The binder, an antibody Fv, covers a patch of strands and loops on a biotin attachment protein from Actinomycetota, possibly a single domain of it. This surface combines several glutamates with a lysine, an isoleucine and a tryptophan.

Target sequence: MAVVDVTLPKWGMTMQEGTVQGWLKQVGDPVAEGDAIAEVETEKAIAEVEAPVGGTLVELLVEGGTTVDVGTVIARIEESA

Starting Fv: VH: QVQLVQSGAEVKKPGSSVKVSCKASGGKIINLYISWVRQAPGQGLEWMGWIVGSTGTANYAQKFQGRVIITADESSNTAYMELNSLKSEDTAVYYCAKIAKVKGDFFPSILVLFFDIWGQGTMVTVSS VL: DIVLTQTPLSLPVSLGDQASISCRSSQSSDDPFFPLYAHWYLQKPGQSPKLLIYKTSSRASGVPDRFSGSGSGTDFTLKISRVEAEDLGVYFCSQLGDGLPFTFGAGTKLELK

The two are predicted to dock like this:
């Protein structure tokens, strides 16, 4: 079972950072690929971070209200087979 | 169904402050984004700012930055808008409104935001 | 900030008329991730605004199908196929551009001749 990093995506060419406004899933929750797991506020929008793989959400690395750079690991998923 | 009920009308003197409440029912304030919008008599609508209920983070329109404080209280399920240093030009009906979020057409991860539920409005009159 | 120009500002009608209201945005998004949408609200006399149309063309729950929204780029339109007495009031278009703030048009008053 691989542990996969979930990073803050780049939504638009000028985006440098985003604020995690809230988590839509909790540690221990099952996730499917494409499920929304966080809401992020950027300079231009509110967007949802989607699970890159199906599995179990095992770690949340950023508290709500925290601003992080594009590419920061914000969560981890233990991938299912 | 979320409902928003606001506090009653207020008459204030110039230079004072007003704090308007917006009590949510049918949903928890910590799961909502609440905006404040005002309407001067005979005028249009003007967005003042919003609060993210889950984080307590507020954003303000530039015009109101430094004069407005928007807060939310989980225990009373109520949002508040406080406007300081009142002037006669601040005479208006003040609305709270809930943000709805839906997926966009071309980039579904980017949400489209609008106001789906409005409070009944609170008249604030500023006169000497 | 986006300026929304509504036309007309006053629209006198007879019941049963077709009505059309225009909302023009001062700018379009230049980022392909952020197309602009318009939203429409109706404020009946003595009432708060109520959502009518969101995401340019989607009707809010309970809104009759005689209301339709359309548009793209900078030009947006609200149409009422047959005006009823309950439709009278002030119509506002609104946008959130590629960031805060939310903006509103000045309003269009739909009123009886």
């Amino acid at each position: 079972m691989a542990v996969v990093d979930v990073t803050l995506p780049k939504w638009g060419m000028t985006m440098q950072e985003g604020t995690v406004q809230g988590w839509l899933k909790q540690v221990g929750d099952p996730v499917a690929e494409g499920d929304a797991i966080a809401e992020v506020e950027t300079e231009k929008a509110i967007a949802e971070v989607e699970a890159p793989v199906g599995g179990t959400l095992v770690e949340l690395l950023v508290e709500g209200g925290t601003t992080v750079d594009v590419g920061t690991v914000i969560a981890r998923i233990e991938e299912s087979a | 169904q979320v409902q928003l009920v606001q506090s009653g009308a207020e008459v204030k003197k110039p230079g004072s402050s007003v704090k308007v409440s917006c009590k949510a029912s049918g949903g928890k304030i910590i799961n909502l984004y609440i905006s404040w919008v005002r309407q001067a008599p005979g005028q249009g609508l003007e967005w003042m700012g919003w609060i993210v209920g889950s984080t307590g983070t507020a954003n303000y329109a530039q015009k109101f930055q430094g004069r407005v404080i928007i807060t939310a209280d989980e225990s009373s399920n109520t949002a508040y808008m406080e406007l300081n240093s009142l002037k006669s030009e601040d005479t208006a009906v003040y609305y709270c409104a809930k943000i709805a979020k839906v997926k966009g057409d071309f980039f579904p991860s980017i949400l489209v935001l609008f106001f789906d539920i409005w409070g009944q409005g609170t008249m604030v009159t500023v006169s000497s | 900030d986006i300026v929304l120009t509504q036309t007309p500002l006053s629209l006198p009608v007879s019941l049963g008329d077709q009505a059309s209201i225009s909302c023009r945005s001062s700018q379009s998004s230049d980022d392909p991730f952020f197309p602009l949408y318009a939203h429409w609200y109706l404020q009946k006399p003595g009432q708060s605004p109520k959502l009518l149309i969101y995401k340019t063309s989607s009707r809010a729950s309970g809104v009759p199908d005689r209301f339709s929204g359309s548009g793209s780029g900078t030009d947006f339109t609200l149409k009422i196929s047959r005006v009823e007495a309950e439709d009278l009031g002030v119509y506002f278009c609104s946008q959130l551009g590629d960031g805060l703030p939310f903006t509103f048009g000045a309003g269009t008053k739909l009123e009886l001749k």

All structures, and all gains or losses in binding, are computed rather than measured. H: and L: mark the binder's heavy and light chains, numbered sequentially along each, and target residues have no prefix. Each design is made from, and compared with, the incumbent, the best design so far.

## Design 1

H:S54W, H:N59I, H:S109Y and L:D98G together are likely to be very detrimental to binding. No reliable pose emerges. The original serines hydrogen-bond to the Q21 backbone and to E50, and aromatic rings may not fit there, but no mutation can be singled out.

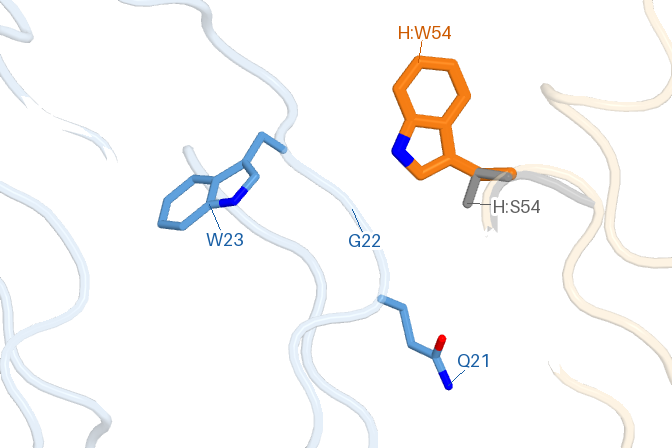
H:S54W on the incumbent's pose near Q21, G22 and W23, with the old side chain gray, the new one orange and target residues blue. Only one of the repeated predictions is pictured each time, with dashes for its possible hydrogen bonds; the text goes by what most predictions agree on, which may be fewer bonds.

## Design 2

The L:D31E, L:F33H, L:G97Q variant is predicted to associate far less readily than the incumbent. L:E31 keeps the salt bridge to K44, but L:H33 only grazes W11, whereas phenylalanine packed against W11 and G12. L:Q97 finds no steady partner, and H:T55 loses Q21. A more polar ring may suit the tryptophan poorly.

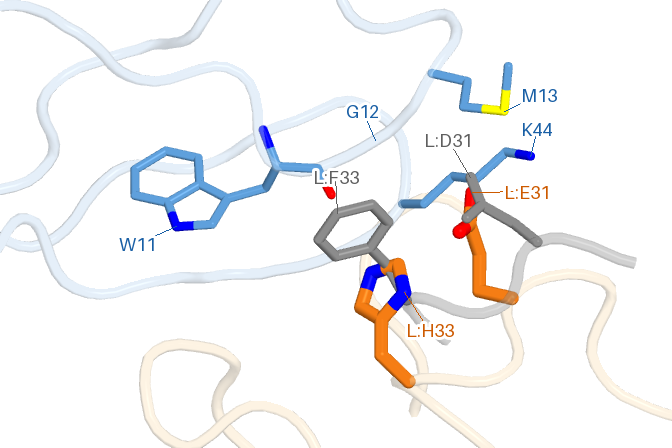
L:D31E and L:F33H beside W11, G12, M13 and K44.

## Design 3

With H:S54R, predicted affinity improves, and this becomes the incumbent. The arginine gives up serine's hydrogen bond to the Q21 backbone and only brushes Q21 and G22. Elsewhere, H:T57 gains a hydrogen bond to Q21 and H:N59 one to E41, while L:G99 loses its backbone bond to K44. The benefit may be indirect, or reflect added positive charge near an acidic target.

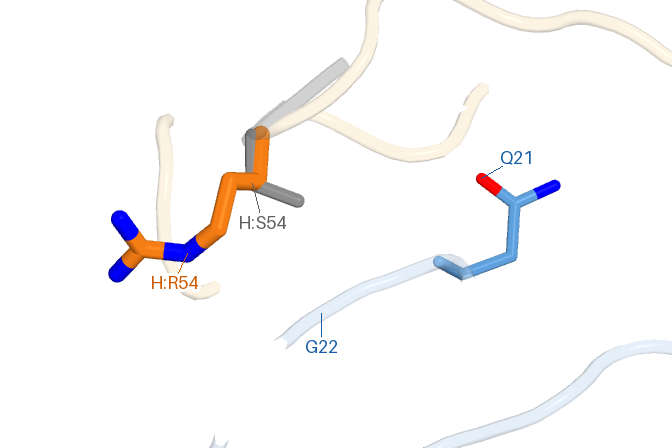
H:S54R beside Q21 and G22.

## Design 4

H:S109T leaves the modelled interaction essentially undisturbed and is not kept. The backbone bond to E48 persists, while packing against E50 replaces the hydrogen bond to it, which suggests that this side-chain bond is dispensable.

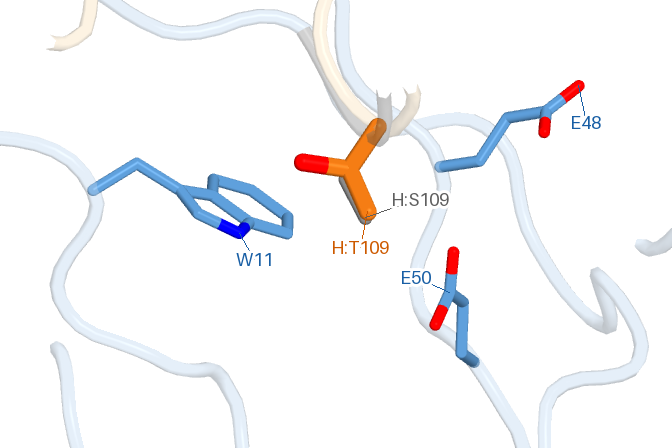
H:S109T beside W11, E48 and E50.

## Design 5

Next to the incumbent, the H:K101R, H:L111P, L:D31E, L:F33L variant is predicted to bind far worse. It has no dependable pose. In the incumbent, H:K101 pairs with E39, L:F33 lies against W11, and H:L111 bonds backbone to backbone with I46. Proline lacks an amide hydrogen and constrains the chain, making it a plausible but unproven cause.

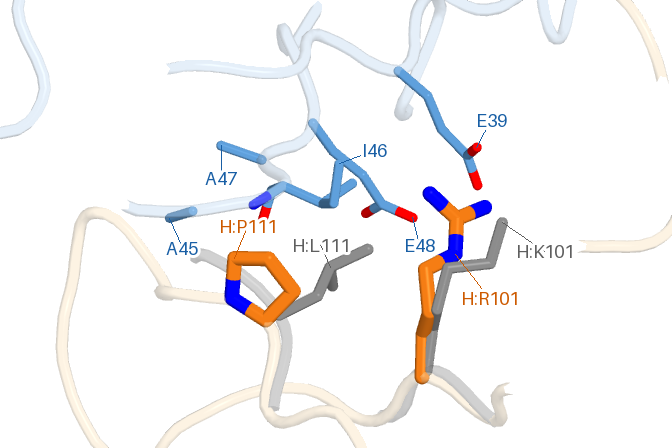
H:K101R and H:L111P on the incumbent's pose near E39, I46 and E48.

## Design 6

After H:Y33H, L:F34I, L:D98Y and L:G99S, the binder is expected to hold the target far more loosely. H:H33 loses tyrosine's hydrogen bond to E39 and its packing on I46, and L:I34 keeps K44 but not A45. The pose shifts, bringing CDR-H2 against L24, K25 and Q26. New contacts from L:Y98 to E43 and K44, and from L:S99 to E41, apparently do not compensate.

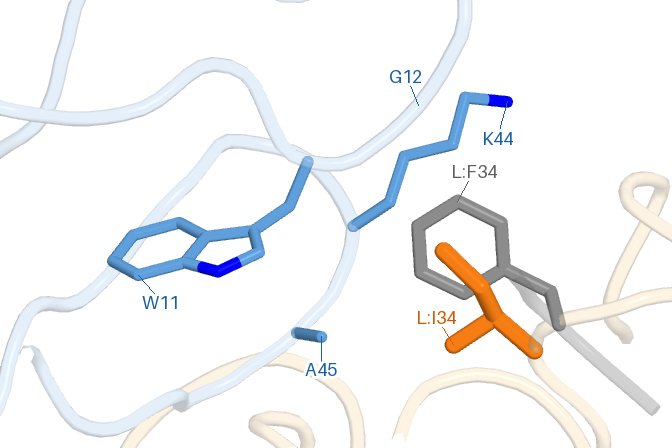
L:F34I beside W11, G12, K44 and A45.

## Design 7

H:T55Q, H:L113F, L:D31K and L:F34E are likely to harm binding severely. The complex cannot be modelled with confidence. Threonine had fitted against Q21, G64 and G65, leucine against I46, and phenylalanine against K44 and A45. Larger or charged replacements may disrupt these fits, and L:K31 could repel K44.

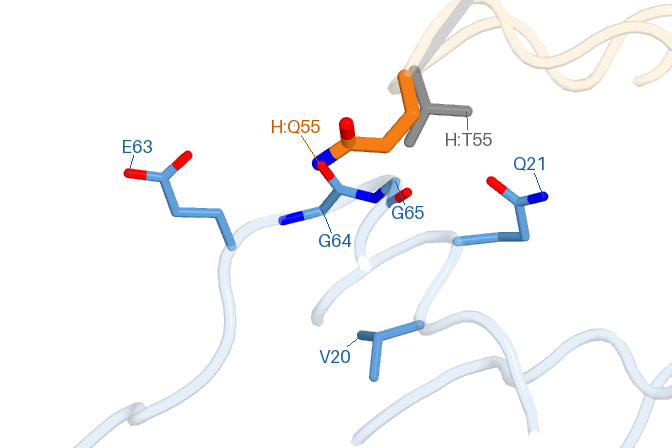
H:T55Q on the incumbent's pose near Q21, G64 and G65.

## Design 8

The H:K28S, H:G104S, L:D98M variant is predicted to associate more readily and becomes the incumbent. Methionine packs against K44, which aspartate had only grazed, presumably using the lysine's hydrocarbon stem. Neither heavy-chain position makes steady contact before or after, so the source of the gain is uncertain.

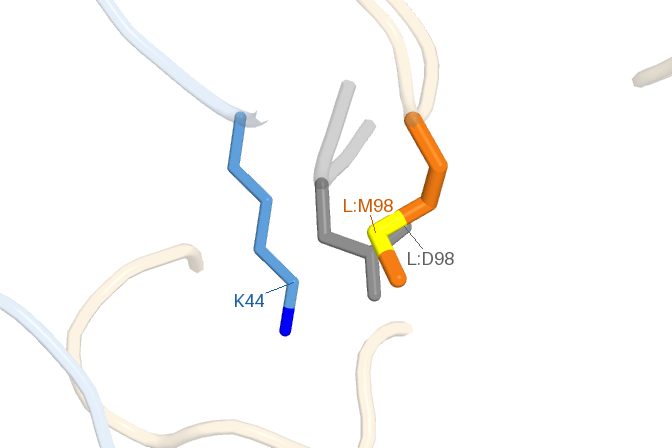
L:D98M beside K44.

## Design 9

With H:T57R, L:F33Y, L:M98D and L:P101K, computed affinity rises, and all four are carried forward. H:R57 trades packing on Q21 for packing on T19 and a salt bridge to E41. L:Y33 preserves the aromatic contact with W11 and G12, and the restored L:D98 forms a salt bridge with K44. L:K101 makes no steady contact. L:D31 now packs against G12 and M13, and L:G99 bonds to the E43 backbone. Better charge pairing is a reasonable explanation, though no mutation is tested alone.

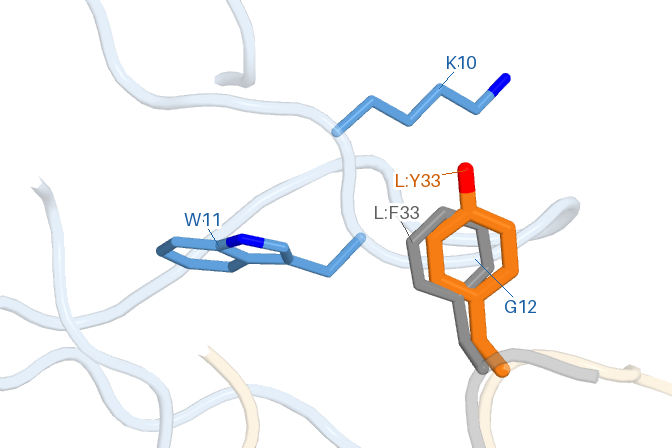
L:F33Y beside K10, W11 and G12.

## Design 10

H:I30R, L:F34L and L:D98S undermine the predicted interaction. L:F34 had spanned W11, G12, K44 and A45, whereas leucine reaches only K44. L:S98 forfeits the salt bridge, L:G99 loses a hydrogen bond to E43, and H:R30 stays clear of the target. A broad ring seems better able to bridge the two target loops.

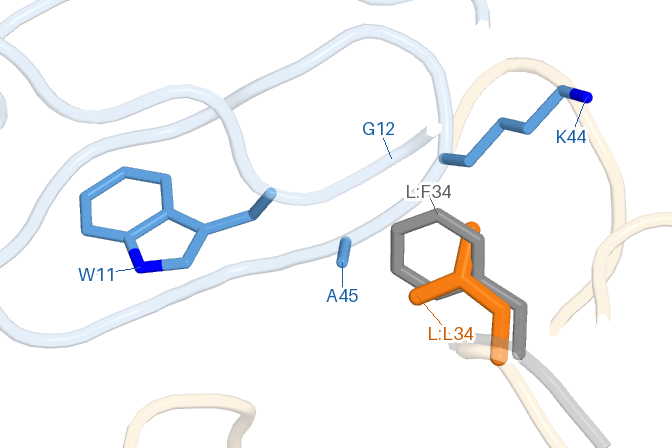
L:F34L beside W11, G12, K44 and A45.

## Design 11

Compared with the incumbent, the H:L111F, L:P32E, L:Y33S variant is expected to bind worse. H:F111 retains leucine's contacts and adds A47, but L:S33 loses W11 and G12. L:E32 has no steady partner, and L:D98 now lies near the like-charged E43. Losing the ring at L:33 is the most evident cost.

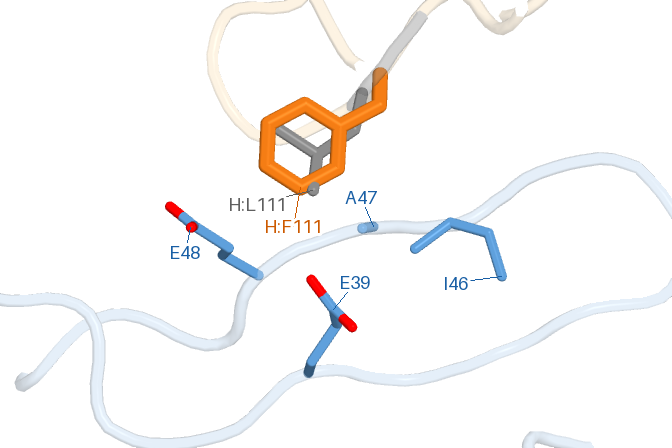
H:L111F beside E39, I46, A47 and E48.

## Design 12

After H:S28N, the binder is predicted to hold on about as tightly, and the incumbent stays. Neither side chain steadily touches the target, consistent with a position outside the interface.

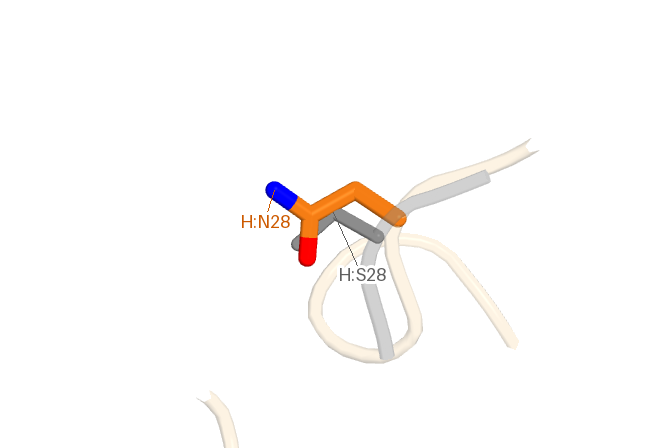
H:S28N, with no target residue close enough to be drawn.

## Design 13

H:R54S, H:L113G and L:G99Y are likely detrimental to binding. H:S54 regains the Q21 backbone bond, and L:Y99 adds packing against E43. However, H:G113 has no side chain to cover I46, and L:L100 loses both K44 and I46, although H:K101 now reaches I46. Poorer nonpolar packing, along with reversal of the helpful H:S54R, could explain the decline.

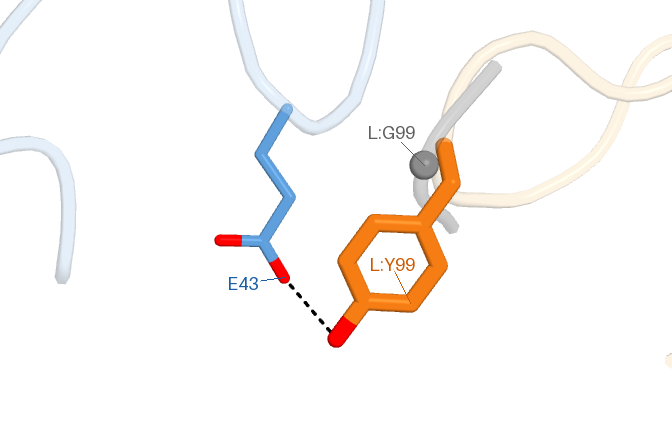
L:G99Y beside E43.

## Design 14

In the model, the L:D98T variant associates about as readily as the incumbent, which is retained. The K44 salt bridge disappears, as do the contacts of L:D31 with G12 and M13. These interactions therefore seem to add little on balance, and the salt bridge is unlikely to explain design 9 or 10 by itself.

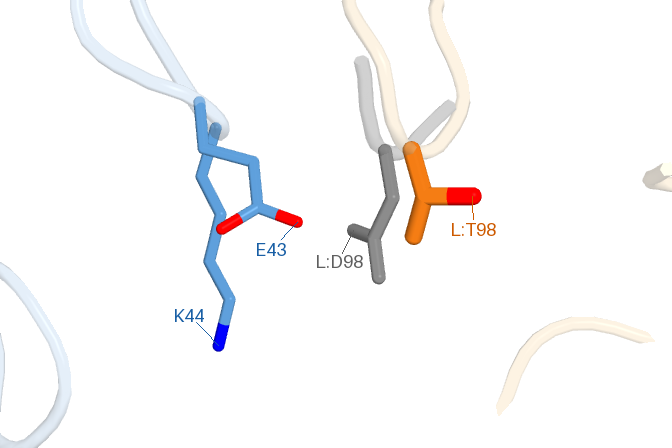
L:D98T beside E43 and K44.

## Design 15

With H:R54S, H:S109T, L:F34L and L:D98S, predicted affinity worsens. L:L34 again touches only K44, the L:98 salt bridge is gone, and L:D31 loses G12 and M13. Hydrogen bonds gained from H:T109 to W11, and from H:S54 and H:R57 to Q21, do not make up the difference. Since H:S109T and removal of the salt bridge were each neutral earlier, suspicion falls on L:F34L and H:R54S.

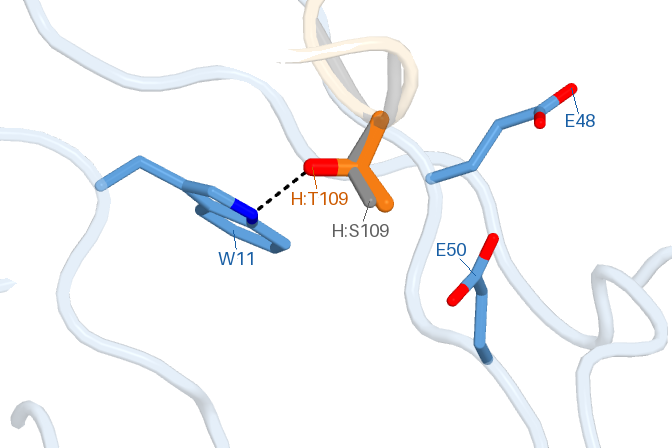
H:S109T beside W11, E48 and E50.

## Design 16

H:Y33G, H:R54N, L:D31S and L:D98L weaken the modelled interaction. H:G33 abandons E39 and I46, and L:S31 loses G12 and M13. H:N54 grazes Q21 and G22 as arginine did, while L:L98 swaps the salt bridge for packing on E43 and K44. As in design 6, removing a tyrosine that serves both a charged and a nonpolar partner may be costly.

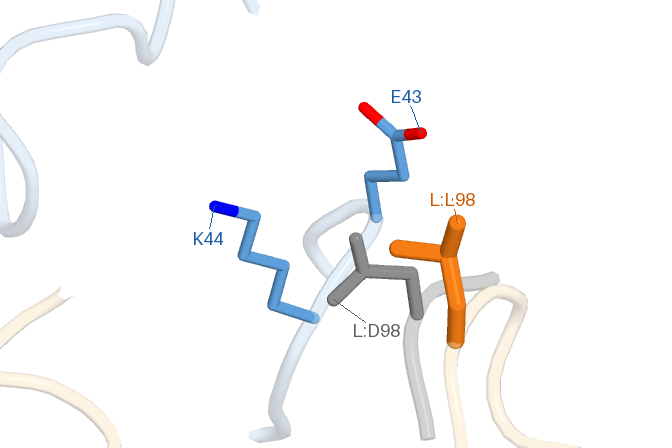
L:D98L beside E43 and K44.

## Design 17

Against the incumbent, the L:P32R, L:D98L, L:L100T variant is predicted to bind worse. L:L100 had packed against E41 and the stretch from E43 to I46. Threonine gains a hydrogen bond to E41 but packs only there and on A45, and H:Y33 also loses I46. L:L98 packs on K44 without a salt bridge, and L:R32 makes no steady contact. The smaller, polar residue at L:100 probably fills this site less well.

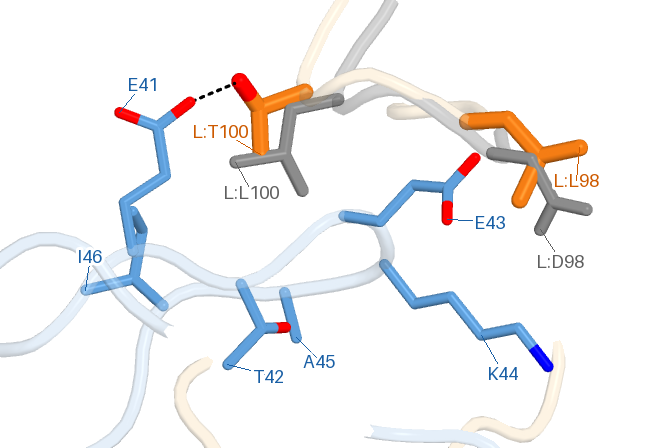
L:L100T and L:D98L beside E41, E43, K44, A45 and I46.

## The resulting design

Design 9 is the best overall, with a confidently modelled interface and far better predicted binding than the start. It carries H:K28S, H:S54R, H:T57R, H:G104S, L:F33Y and L:P101K.

Final Fv: VH: QVQLVQSGAEVKKPGSSVKVSCKASGGSIINLYISWVRQAPGQGLEWMGWIVGRTGRANYAQKFQGRVIITADESSNTAYMELNSLKSEDTAVYYCAKIAKVKSDFFPSILVLFFDIWGQGTMVTVSS VL: DIVLTQTPLSLPVSLGDQASISCRSSQSSDDPYFPLYAHWYLQKPGQSPKLLIYKTSSRASGVPDRFSGSGSGTDFTLKISRVEAEDLGVYFCSQLGDGLKFTFGAGTKLELK

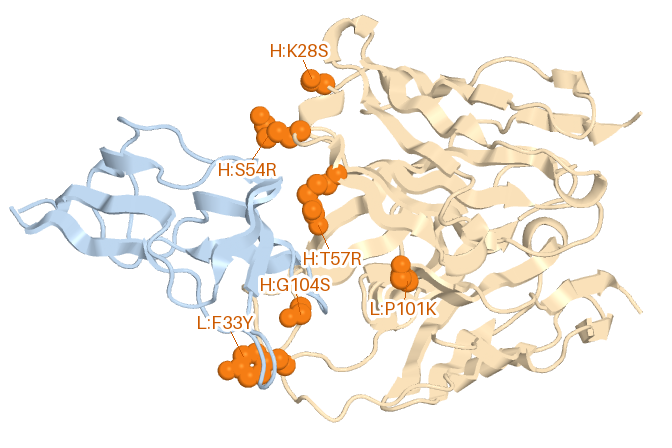
The final complex, with the target pale blue, the binder pale orange and side chains that differ from the start as orange spheres.

## What the target wants

The predictions favor nonpolar cover for I46 from H:Y33, H:L111, H:L113 and L:L100, and aromatic rings at L:33 and L:34 against W11 and G12, supported by H:I110. H:S109 and H:L111 pair with the target's backbone at E48 and I46, as L:G99 does at E43. Compact side chains, H:V52 and H:T55, sit against Q21.

Around this core, the models favor basic residues facing glutamates, with H:K101 at E39 and H:R57 at E41. Arginine at H:54 is the only individually demonstrated predicted gain, despite its slight contact. H:28, H:109 and L:98 each tolerate a small polar substitution.

The changes to avoid are removing the aromatic rings, shrinking the leucines, placing proline in the paired backbone, and adding bulk at H:55. These cautions are inferences from combined mutations, in which an extra hydrogen bond repeatedly fails to offset lost packing.